# Designing a minibinder for a Eubacterium YopX domain protein

The target is the YopX protein domain-containing protein from Eubacterium.

Target sequence: MFRGKSVITQEYIYGYLCVARDKKGNEQTQILVPDNFIGYNKMYVVEKDTVEEELRMRDINGKRIYEGDKIAIEIGKEGVVPVQQRRTCVGQAVMHKGCECIKVKQTNGSIYIQLHMAKKIEIIESHGDEDKWKEVNV

Starting binder: MIFELEFDYRGDDYTITLYTDDEKPRKLSPSERKKLARFLAKNSPLFRDLGDGDDEVVFKSFREIR

Folding the sequences together gives this model.
């Protein structure tokens, strides 16, 4: 799944990525809204630089996590010092070196934590609600 | 999965690349693939003023690529 910002409405569209090319080298980025491929599909032109891919992971509420989502994670402990091991990290969902990660800004740079290490993942800010979008548009 | 559509319109060649996790395009019949291809072509704003007639969009191929 992909999302991108519509050039017309400025709202985020959710679906499959389509890239159209002509013989002159002009290119246009589109999102195909998946209904069933044999029914009435819809396609939206989107801004190429806003296209974000699903991390193929879901948060604690069952929602798809996309690149660029602001997420909170809980890093579990195994019976060690409880204060430091029960921390919540807040950062941006990213693909980093082929792995689903959270990018956490620090005073001297960013650190990347692989999301498979997280006990809980929660989306705290996104470009919209994919499920609400689908209720209206799918 | 990555699928590539090729078609001709008024003597020009065009391609559309579809990136999807859905296996359904593999399971489409030849006529269903052609219908999807015509939909993708007609909804591409790269060719403004495309006619509404299917006769102007000439399907060439719809294939899976990796």
């Amino acid at each position: 799944m992909f999302r991108g910002k519509s050039v017309i409405t400025q709202e985020y569209i959710y679906g499959y990525l389509c890239v159209a090319r002509d013989k002159k080298g002009n290119e246009q980025t589109q999102i195909l809204v998946p209904d069933n491929f044999i029914g009435y599909n819809k396609m939206y032109v989107v801004e190429k630089d806003t296209v974000e891919e699903e991390l193929r992971m879901r948060d604690i509420n069952g929602k798809r996590i996309y690149e660029g989502d602001k997420i909170a994670i809980e890093i579990g402990k195994e019976g060690v010092v409880p204060v430091q091991q029960r921390r919540t990290c807040v950062g941006q969902a990213v693909m980093h070196k082929g792995c689903e990660c959270i990018k956490v800004k620090q005073t001297n740079g960013s650190i990347y934590i692989q999301l498979h290490m997280a006990k809980k993942i929660e989306i705290i800010e996104s470009h919209g609600d994919e499920d609400k979008w689908k209720e209206v548009n799918v | 999965m990555i699928f590539e559509l090729e078609f001709d319109y008024r003597g020009d060649d065009y391609t559309i690349t579809l990136y999807t996790d859905d296996e359904k395009p593999r399971k489409l019949s030849p006529s269903e693939r052609k219908k999807l291809a015509r939909f993708l072509a007609k909804n591409s704003p790269l060719f403004r003023d495309l006619g509404d007639g299917d006769d102007e969009v000439v399907f060439k191929s719809f294939r899976e690529i990796r």

All structures and binding outcomes described here are computed, not measured.

## The binder's second strand and the loops that follow

Is binding impaired by p.Asp13Asn + p.Tyr19Arg + p.Thr20Ile? Yes, predicted binding is severely impaired. In the starting design, binder Tyr19 rests on target Phe2 and Leu17 and pairs its backbone with the latter, binder Thr20 lies against target Tyr16, and binder Asp13 only grazes the target. The candidate cannot be placed reliably, so no contacts explain the loss. The starting design remains the current lead.

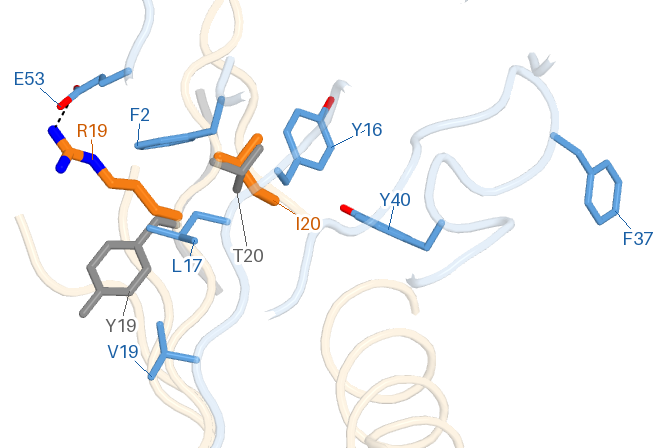
Binder edits p.Tyr19Arg + p.Thr20Ile, with old side chains gray, new ones orange, and target residues including Phe2, Tyr16 and Leu17 blue. Each close-up shows one of several predicted models, with close polar atoms joined by dashes; the discussion ignores those that don't recur across predictions.

Suppose someone swaps in p.Glu32Arg + p.Phe39Glu + p.Leu46Asp. Is that an upgrade for binding? No, a predicted downgrade. Binder Leu46 nestles against target Ala20, Arg21 and Gln28, whereas aspartate puts a negative charge near target Asp22, probably trading packing for repulsion. Binder position 32 also loosens from target Ile38, while binder position 39 still meets target Asn41.

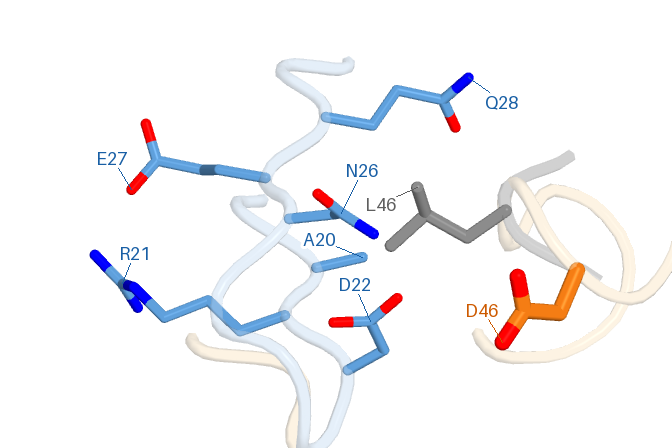
Binder edit p.Leu46Asp beside target Ala20, Arg21, Asp22 and Gln28.

Does p.Asp21Leu + p.Leu46Ser reduce how well the binder holds onto the target? Yes, the modelled hold is greatly reduced. Replacing binder Asp21 removes a like charge near target Glu54, but small, polar serine is unlikely to reproduce the packing of binder Leu46. No dependable bound arrangement emerges, so the cause is uncertain.

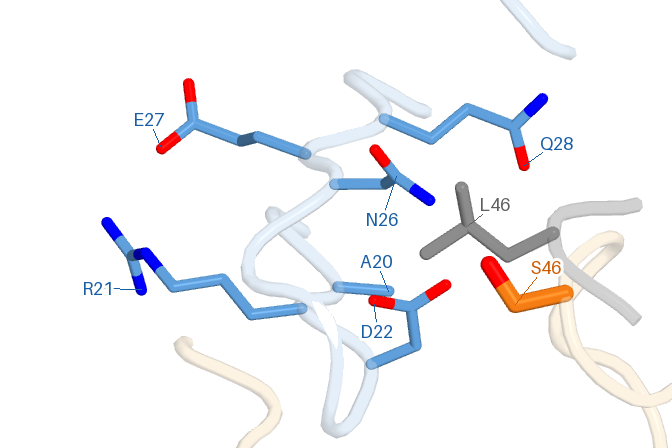
Binder edit p.Leu46Ser near target Ala20, Arg21 and Gln28.

Does binding suffer with p.Ile16Leu + p.Pro25Ile? Not at all; it is predicted to improve. Binder Ile16 touches target Ala20, and leucine, which branches farther from the backbone, reaches target Cys18 too. Binder position 25 exchanges target Phe37 for a light touch on target Tyr40. Other contacts with target Phe37 vanish, while binder Leu36 and Phe39 gain target Tyr40 and binder Ser44 gains target Met43. Both edits are carried forward in the current lead.

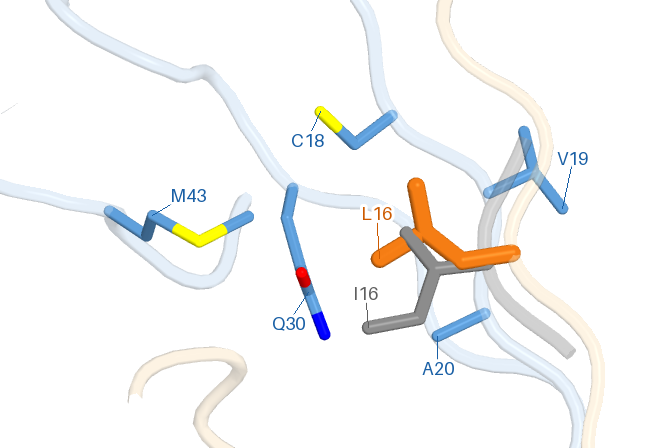
Binder edit p.Ile16Leu with target Cys18, Val19 and Ala20.

Would p.Tyr19Met + p.Asp22Phe be an upgrade? No, a large downgrade in predicted binding. Binder Met19 keeps tyrosine's contacts with target Phe2 and Leu17. Binder Phe22 still leans on target Tyr16 but cannot make aspartate's hydrogen bond to target Tyr40, which also loses contact with the binder's second helix. The loop edit may be the costlier one, though it is not tested alone.

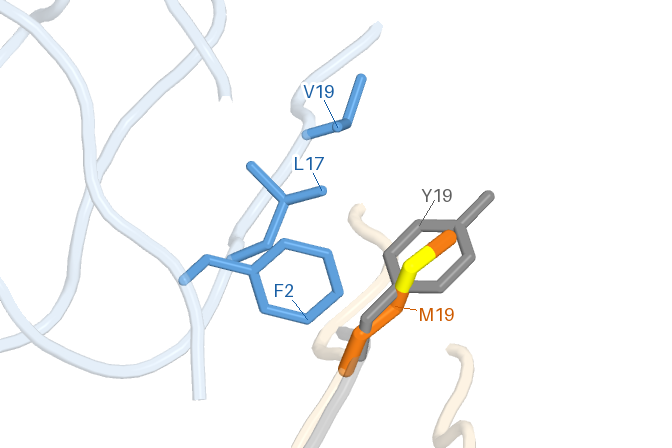
Binder edit p.Tyr19Met beside target Phe2, Leu17 and Val19.

Does p.Asp21Asn + p.Leu36Asp loosen the binder's hold? Yes, the computed hold is much weaker. Binder Asn21 turns a like-charge pairing with target Glu54 into a hydrogen bond. However, binder Asp36 gives up leucine's contact with target Tyr40, and binder Leu28 leaves target Ile38. Putting a charge at a hydrophobic helix position plausibly outweighs the new bond.

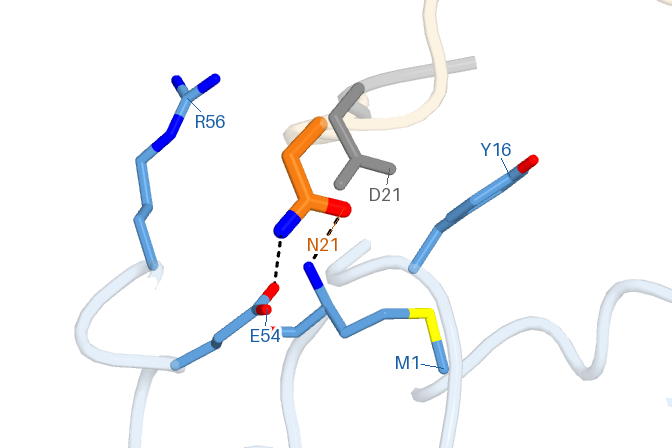
Binder edit p.Asp21Asn near target Tyr16, Glu54 and Arg56.

Is binding impaired by p.Leu16Ile + p.Ser29Thr? Yes, it is predicted to be impaired. Returning to isoleucine at binder position 16 keeps target Ala20 but loses target Cys18, and binder Ser44 parts from target Met43. Neither serine nor threonine at binder position 29 makes a lasting contact, which suggests, without proving, that the leucine matters.

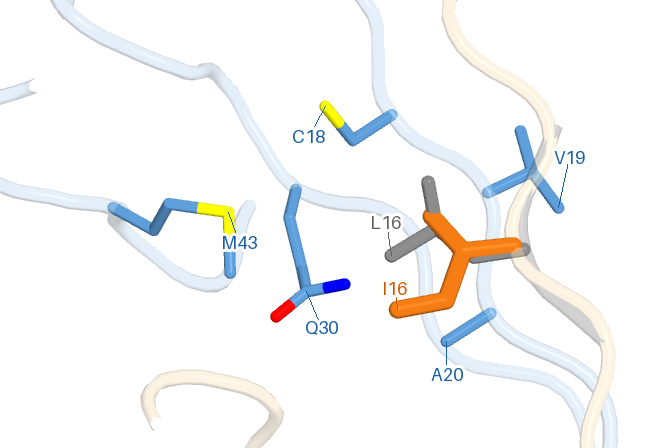
Binder edit p.Leu16Ile with target Cys18, Ala20 and Met43.

## Around target Ala20, Lys23 and Met43

Suppose the binder takes on p.Tyr14Trp + p.Phe39Asn + p.Pro45His. Is that an upgrade? No, a downgrade in modelled binding. Binder Phe39 covers target Leu32, Tyr40, Asn41 and Met43, and binder Pro45 meets target Gln30, Met43 and Val45. Their replacements hydrogen-bond to the target's Gly39 backbone and Gln28, respectively, apparently a poor exchange for that packing. Binder Trp14 retains tyrosine's contact with target Asp22 but not Lys23.

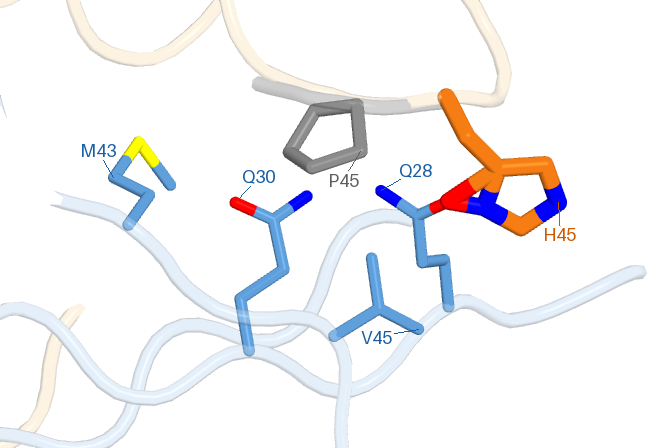
Binder edit p.Pro45His among target Gln28, Gln30, Met43 and Val45.

Does p.Tyr14His + p.Pro45Ala + p.Phe47Leu weaken the hold? No, the predicted hold is about the same. Binder position 14 loses target Lys23, and binder position 47 lets go of target Ala20 and Arg21. Binder Ala45 leaves target Met43 and Val45 but lies against target Gln28 and Gln30. New hydrogen bonds from the binder's backbone to that Gln30 may offset the losses. The current lead is unchanged.

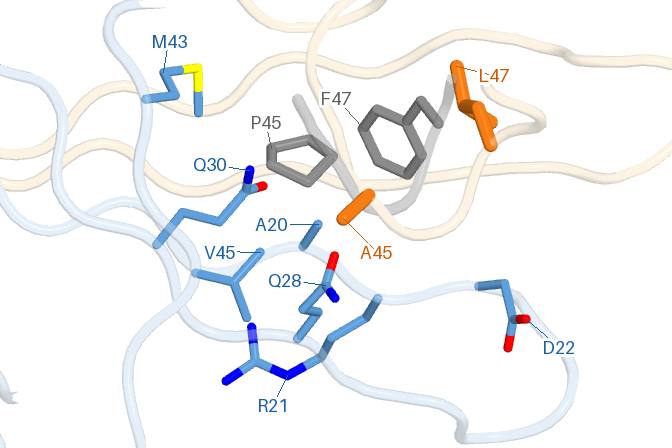
Binder edits p.Pro45Ala + p.Phe47Leu near target Ala20, Arg21, Gln28 and Gln30.

Is binding harmed by p.Asp12Glu + p.Thr17Val + p.Phe39Asn? Yes, computed binding declines. Binder Asp12 forms a salt bridge with target Lys23, which the longer glutamate only brushes. Binder Asn39 gives up phenylalanine's broad packing and just skims target Gly39. Either loss could matter, while binder Val17 preserves the backbone bond to target Val19.

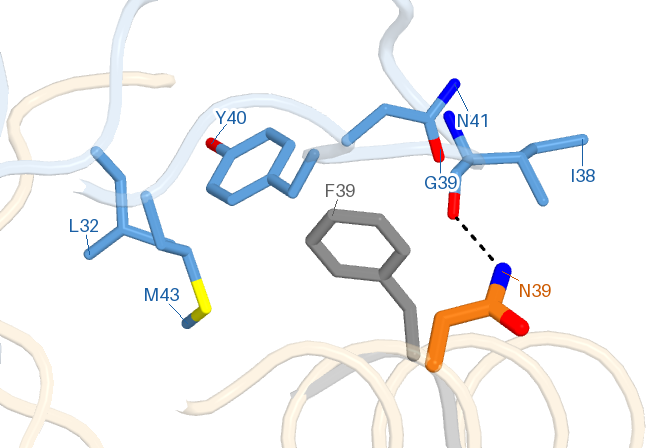
Binder edit p.Phe39Asn with target Leu32, Gly39, Tyr40 and Met43.

Would swapping in p.Leu16Tyr + p.Leu28Glu be an upgrade? No, a steep predicted downgrade. Binder Tyr16 touches target Cys18 and Ala20 as leucine does, but its bulk may disturb its neighbours, since binder Leu40 and Ser44 both lose target Met43. Charged Glu28 on the binder also abandons leucine's hydrophobic contact with target Ile38.

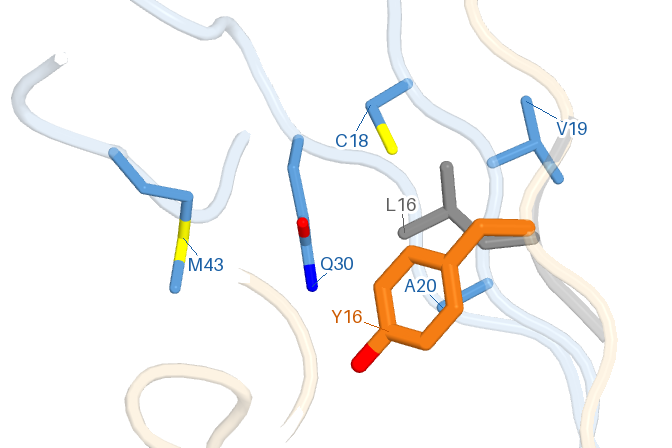
Binder edit p.Leu16Tyr beside target Cys18, Ala20 and Met43.

Does p.Asp12Ala + p.Tyr14Asp reduce the binder's grip? Yes, the expected grip falls sharply. Binder Ala12 still touches target Lys23 but has no charge for the salt bridge. Binder Asp14 hydrogen-bonds to that lysine's backbone, yet replaces an aromatic ring with an acid against target Asp22, probably an unfavorable pairing.

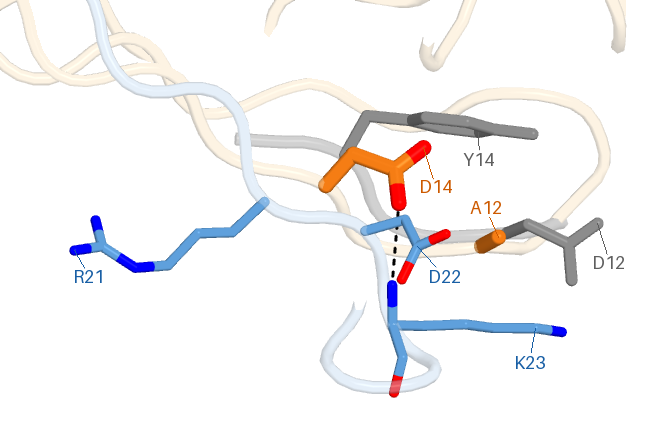
Binder edits p.Asp12Ala + p.Tyr14Asp near target Arg21, Asp22 and Lys23.

## Along the target strand bearing Tyr16

Is binding impaired by p.Asp21Ser + p.Asp22Asn? No, it is predicted to be roughly preserved. Binder Ser21 removes the like charge near target Glu54. Binder Asn22 stays against target Tyr16 and hydrogen-bonds to it, where aspartate bonds to target Tyr40. This loop seems to accept small, neutral polar residues, but neither edit is kept.

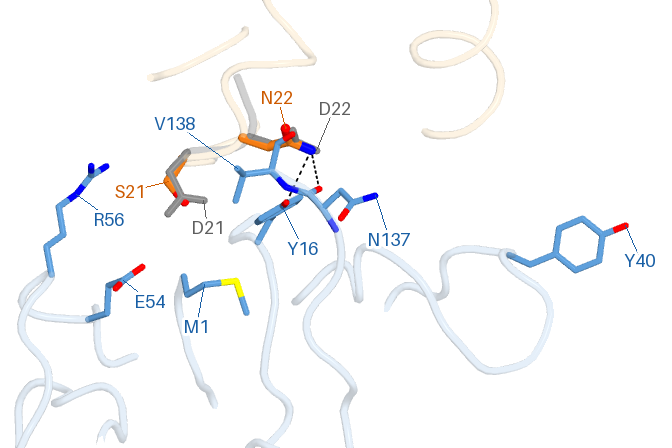
Binder edits p.Asp21Ser + p.Asp22Asn with target Tyr16, Tyr40 and Glu54.

Suppose someone introduces p.Thr15Ser + p.Tyr19Val + p.Glu32Gln. Is that an upgrade? Yes, an upgrade in predicted binding. Binder Ser15 keeps the backbone bond to target Arg21, and binder Val19 keeps tyrosine's contacts with target Phe2 and Leu17. Binder position 32 loses its faint touch on target Ile38, and binder Leu28 also leaves that residue. The contacts do not explain the gain, though valine's preference for strands may help. All three edits join the current lead.

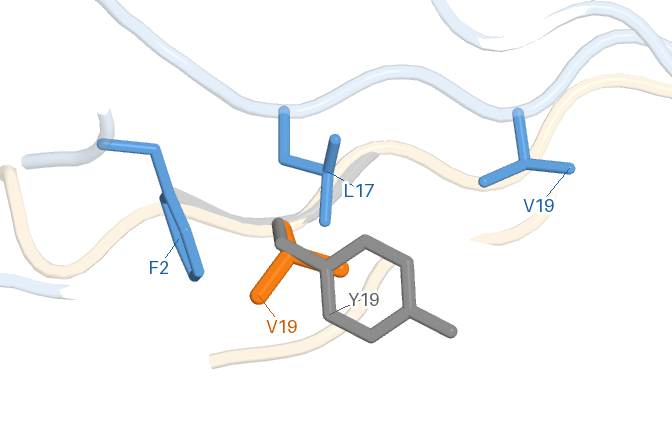
Binder edit p.Tyr19Val beside target Phe2, Leu17 and Val19.

Does p.Leu16Val + p.Leu40Phe lessen the hold on the target? Yes, the modelled hold is reduced. The shorter valine at binder position 16 reaches target Ala20 but not Cys18. Binder Phe40 picks up that cysteine and keeps target Met43, yet binder Leu18 and Ile25 slip off target Tyr16. Extra bulk from the helix seemingly cannot stand in for leucine on the strand.

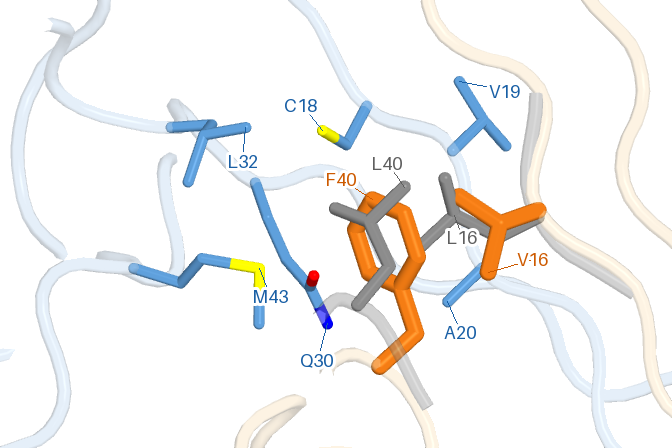
Binder edits p.Leu16Val + p.Leu40Phe among target Cys18, Ala20 and Met43.

Does binding suffer with p.Thr20Ile + p.Asp21Pro + p.Lys24Tyr? Yes, it is predicted to weaken. All three new side chains lie against target Tyr16, which of the old three only binder Thr20 does. But proline removes the salt bridge that binder Asp21 makes with target Arg56 in the current lead, and binder Asp22 loses its hydrogen bond and packing with target Tyr16. Those polar links may be worth more than the added hydrophobic cover.

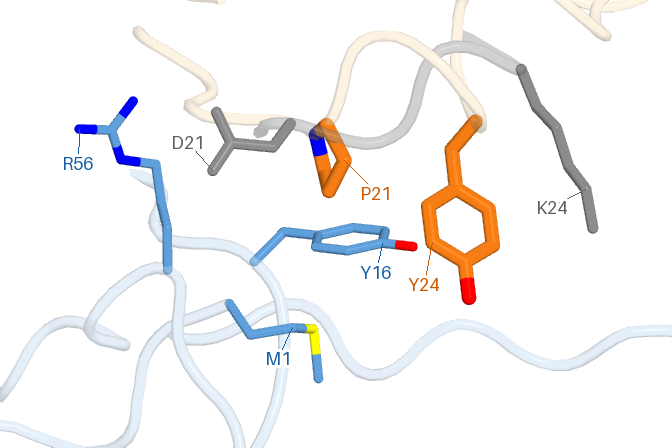
Binder edits p.Asp21Pro + p.Lys24Tyr near target Met1, Tyr16 and Arg56.

## The flanks at target Phe2 and Gly39

Would p.Val19Arg + p.Lys24Tyr + p.Lys35Arg be an upgrade? No, the prediction is more of a wash. Binder Arg19 keeps target Phe2 and the backbone bond to target Leu17, trading packing on that leucine for a possibly compensating salt bridge with target Glu53. Binder Tyr24 newly grazes target Phe37, while binder Arg35 loses lysine's slight contact with target Ile38. The current lead stands.

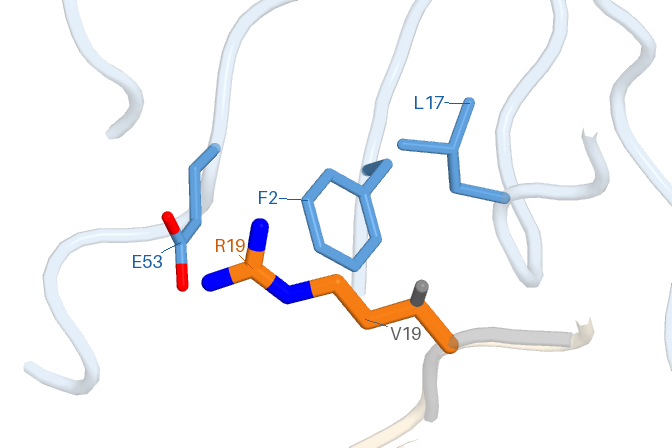
Binder edit p.Val19Arg with target Phe2, Leu17 and Glu53.

Does p.Lys35Arg + p.Phe39His reduce how well the binder holds on? No, the computed hold is essentially unaffected. Binder His39 leaves phenylalanine's partners, target Leu32 and Met43, to rest on target Gly39 and Tyr40 and hydrogen-bond to the backbone of target Gly39 and Asn41. Binder position 35 moves from skimming target Ile38 to lying against target Gly39. Gains and losses appear to balance, and the edits are not adopted.

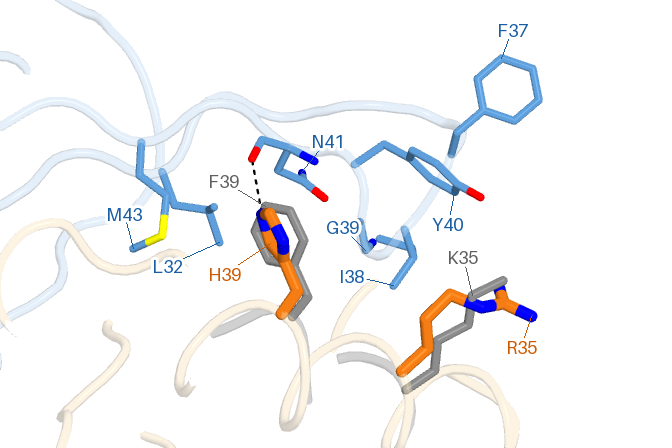
Binder edits p.Lys35Arg + p.Phe39His among target Leu32, Gly39, Tyr40, Asn41 and Met43.

## The whole interface

The best design carries p.Thr15Ser + p.Ile16Leu + p.Tyr19Val + p.Pro25Ile + p.Glu32Gln. It is predicted to bind far better than the start, and its interface is modelled with confidence.

Final binder: MIFELEFDYRGDDYSLTLVTDDEKIRKLSPSQRKKLARFLAKNSPLFRDLGDGDDEVVFKSFREIR

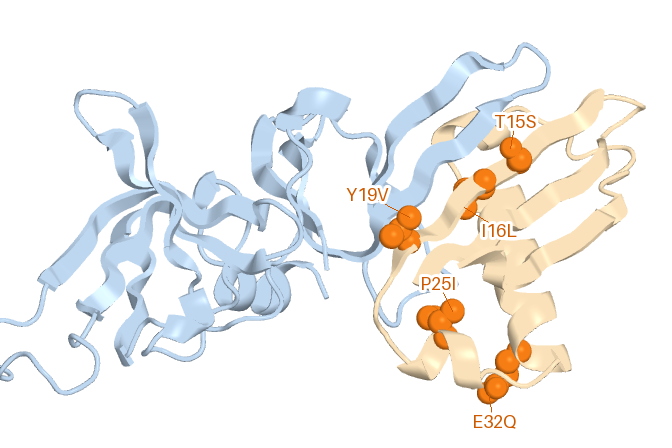
The final complex, with the target pale blue, the binder pale orange and side chains that differ from the start as orange spheres.

The predictions favor a binder strand whose positions 15, 17 and 19 pair their backbones with target Arg21, Val19 and Leu17. At binder position 16 they favor leucine, spanning target Cys18 and Ala20; candidates with isoleucine, valine or tyrosine fare worse, though always alongside another edit. Binder position 19 seems more flexible, with valine in the best design and arginine tolerated in one combination.

Around the strand, they favor hydrophobic packing from binder Leu46 against target Ala20, Arg21 and Gln28, and a ring at binder position 39, either phenylalanine or histidine. Binder Pro45 and Phe47 appear more replaceable. At the strand's ends, they favor binder Asp12 for its salt bridge with target Lys23, tyrosine or histidine at binder position 14, and small polar residues at binder positions 21 and 22, near target Arg56 and Tyr16.

Judging from combined edits, the predictions disfavor acids at binder positions 14, 28, 36, 39 and 46, small polar replacements for binder Phe39 or Leu46, and hydrophobic replacements at binder positions 20 to 22.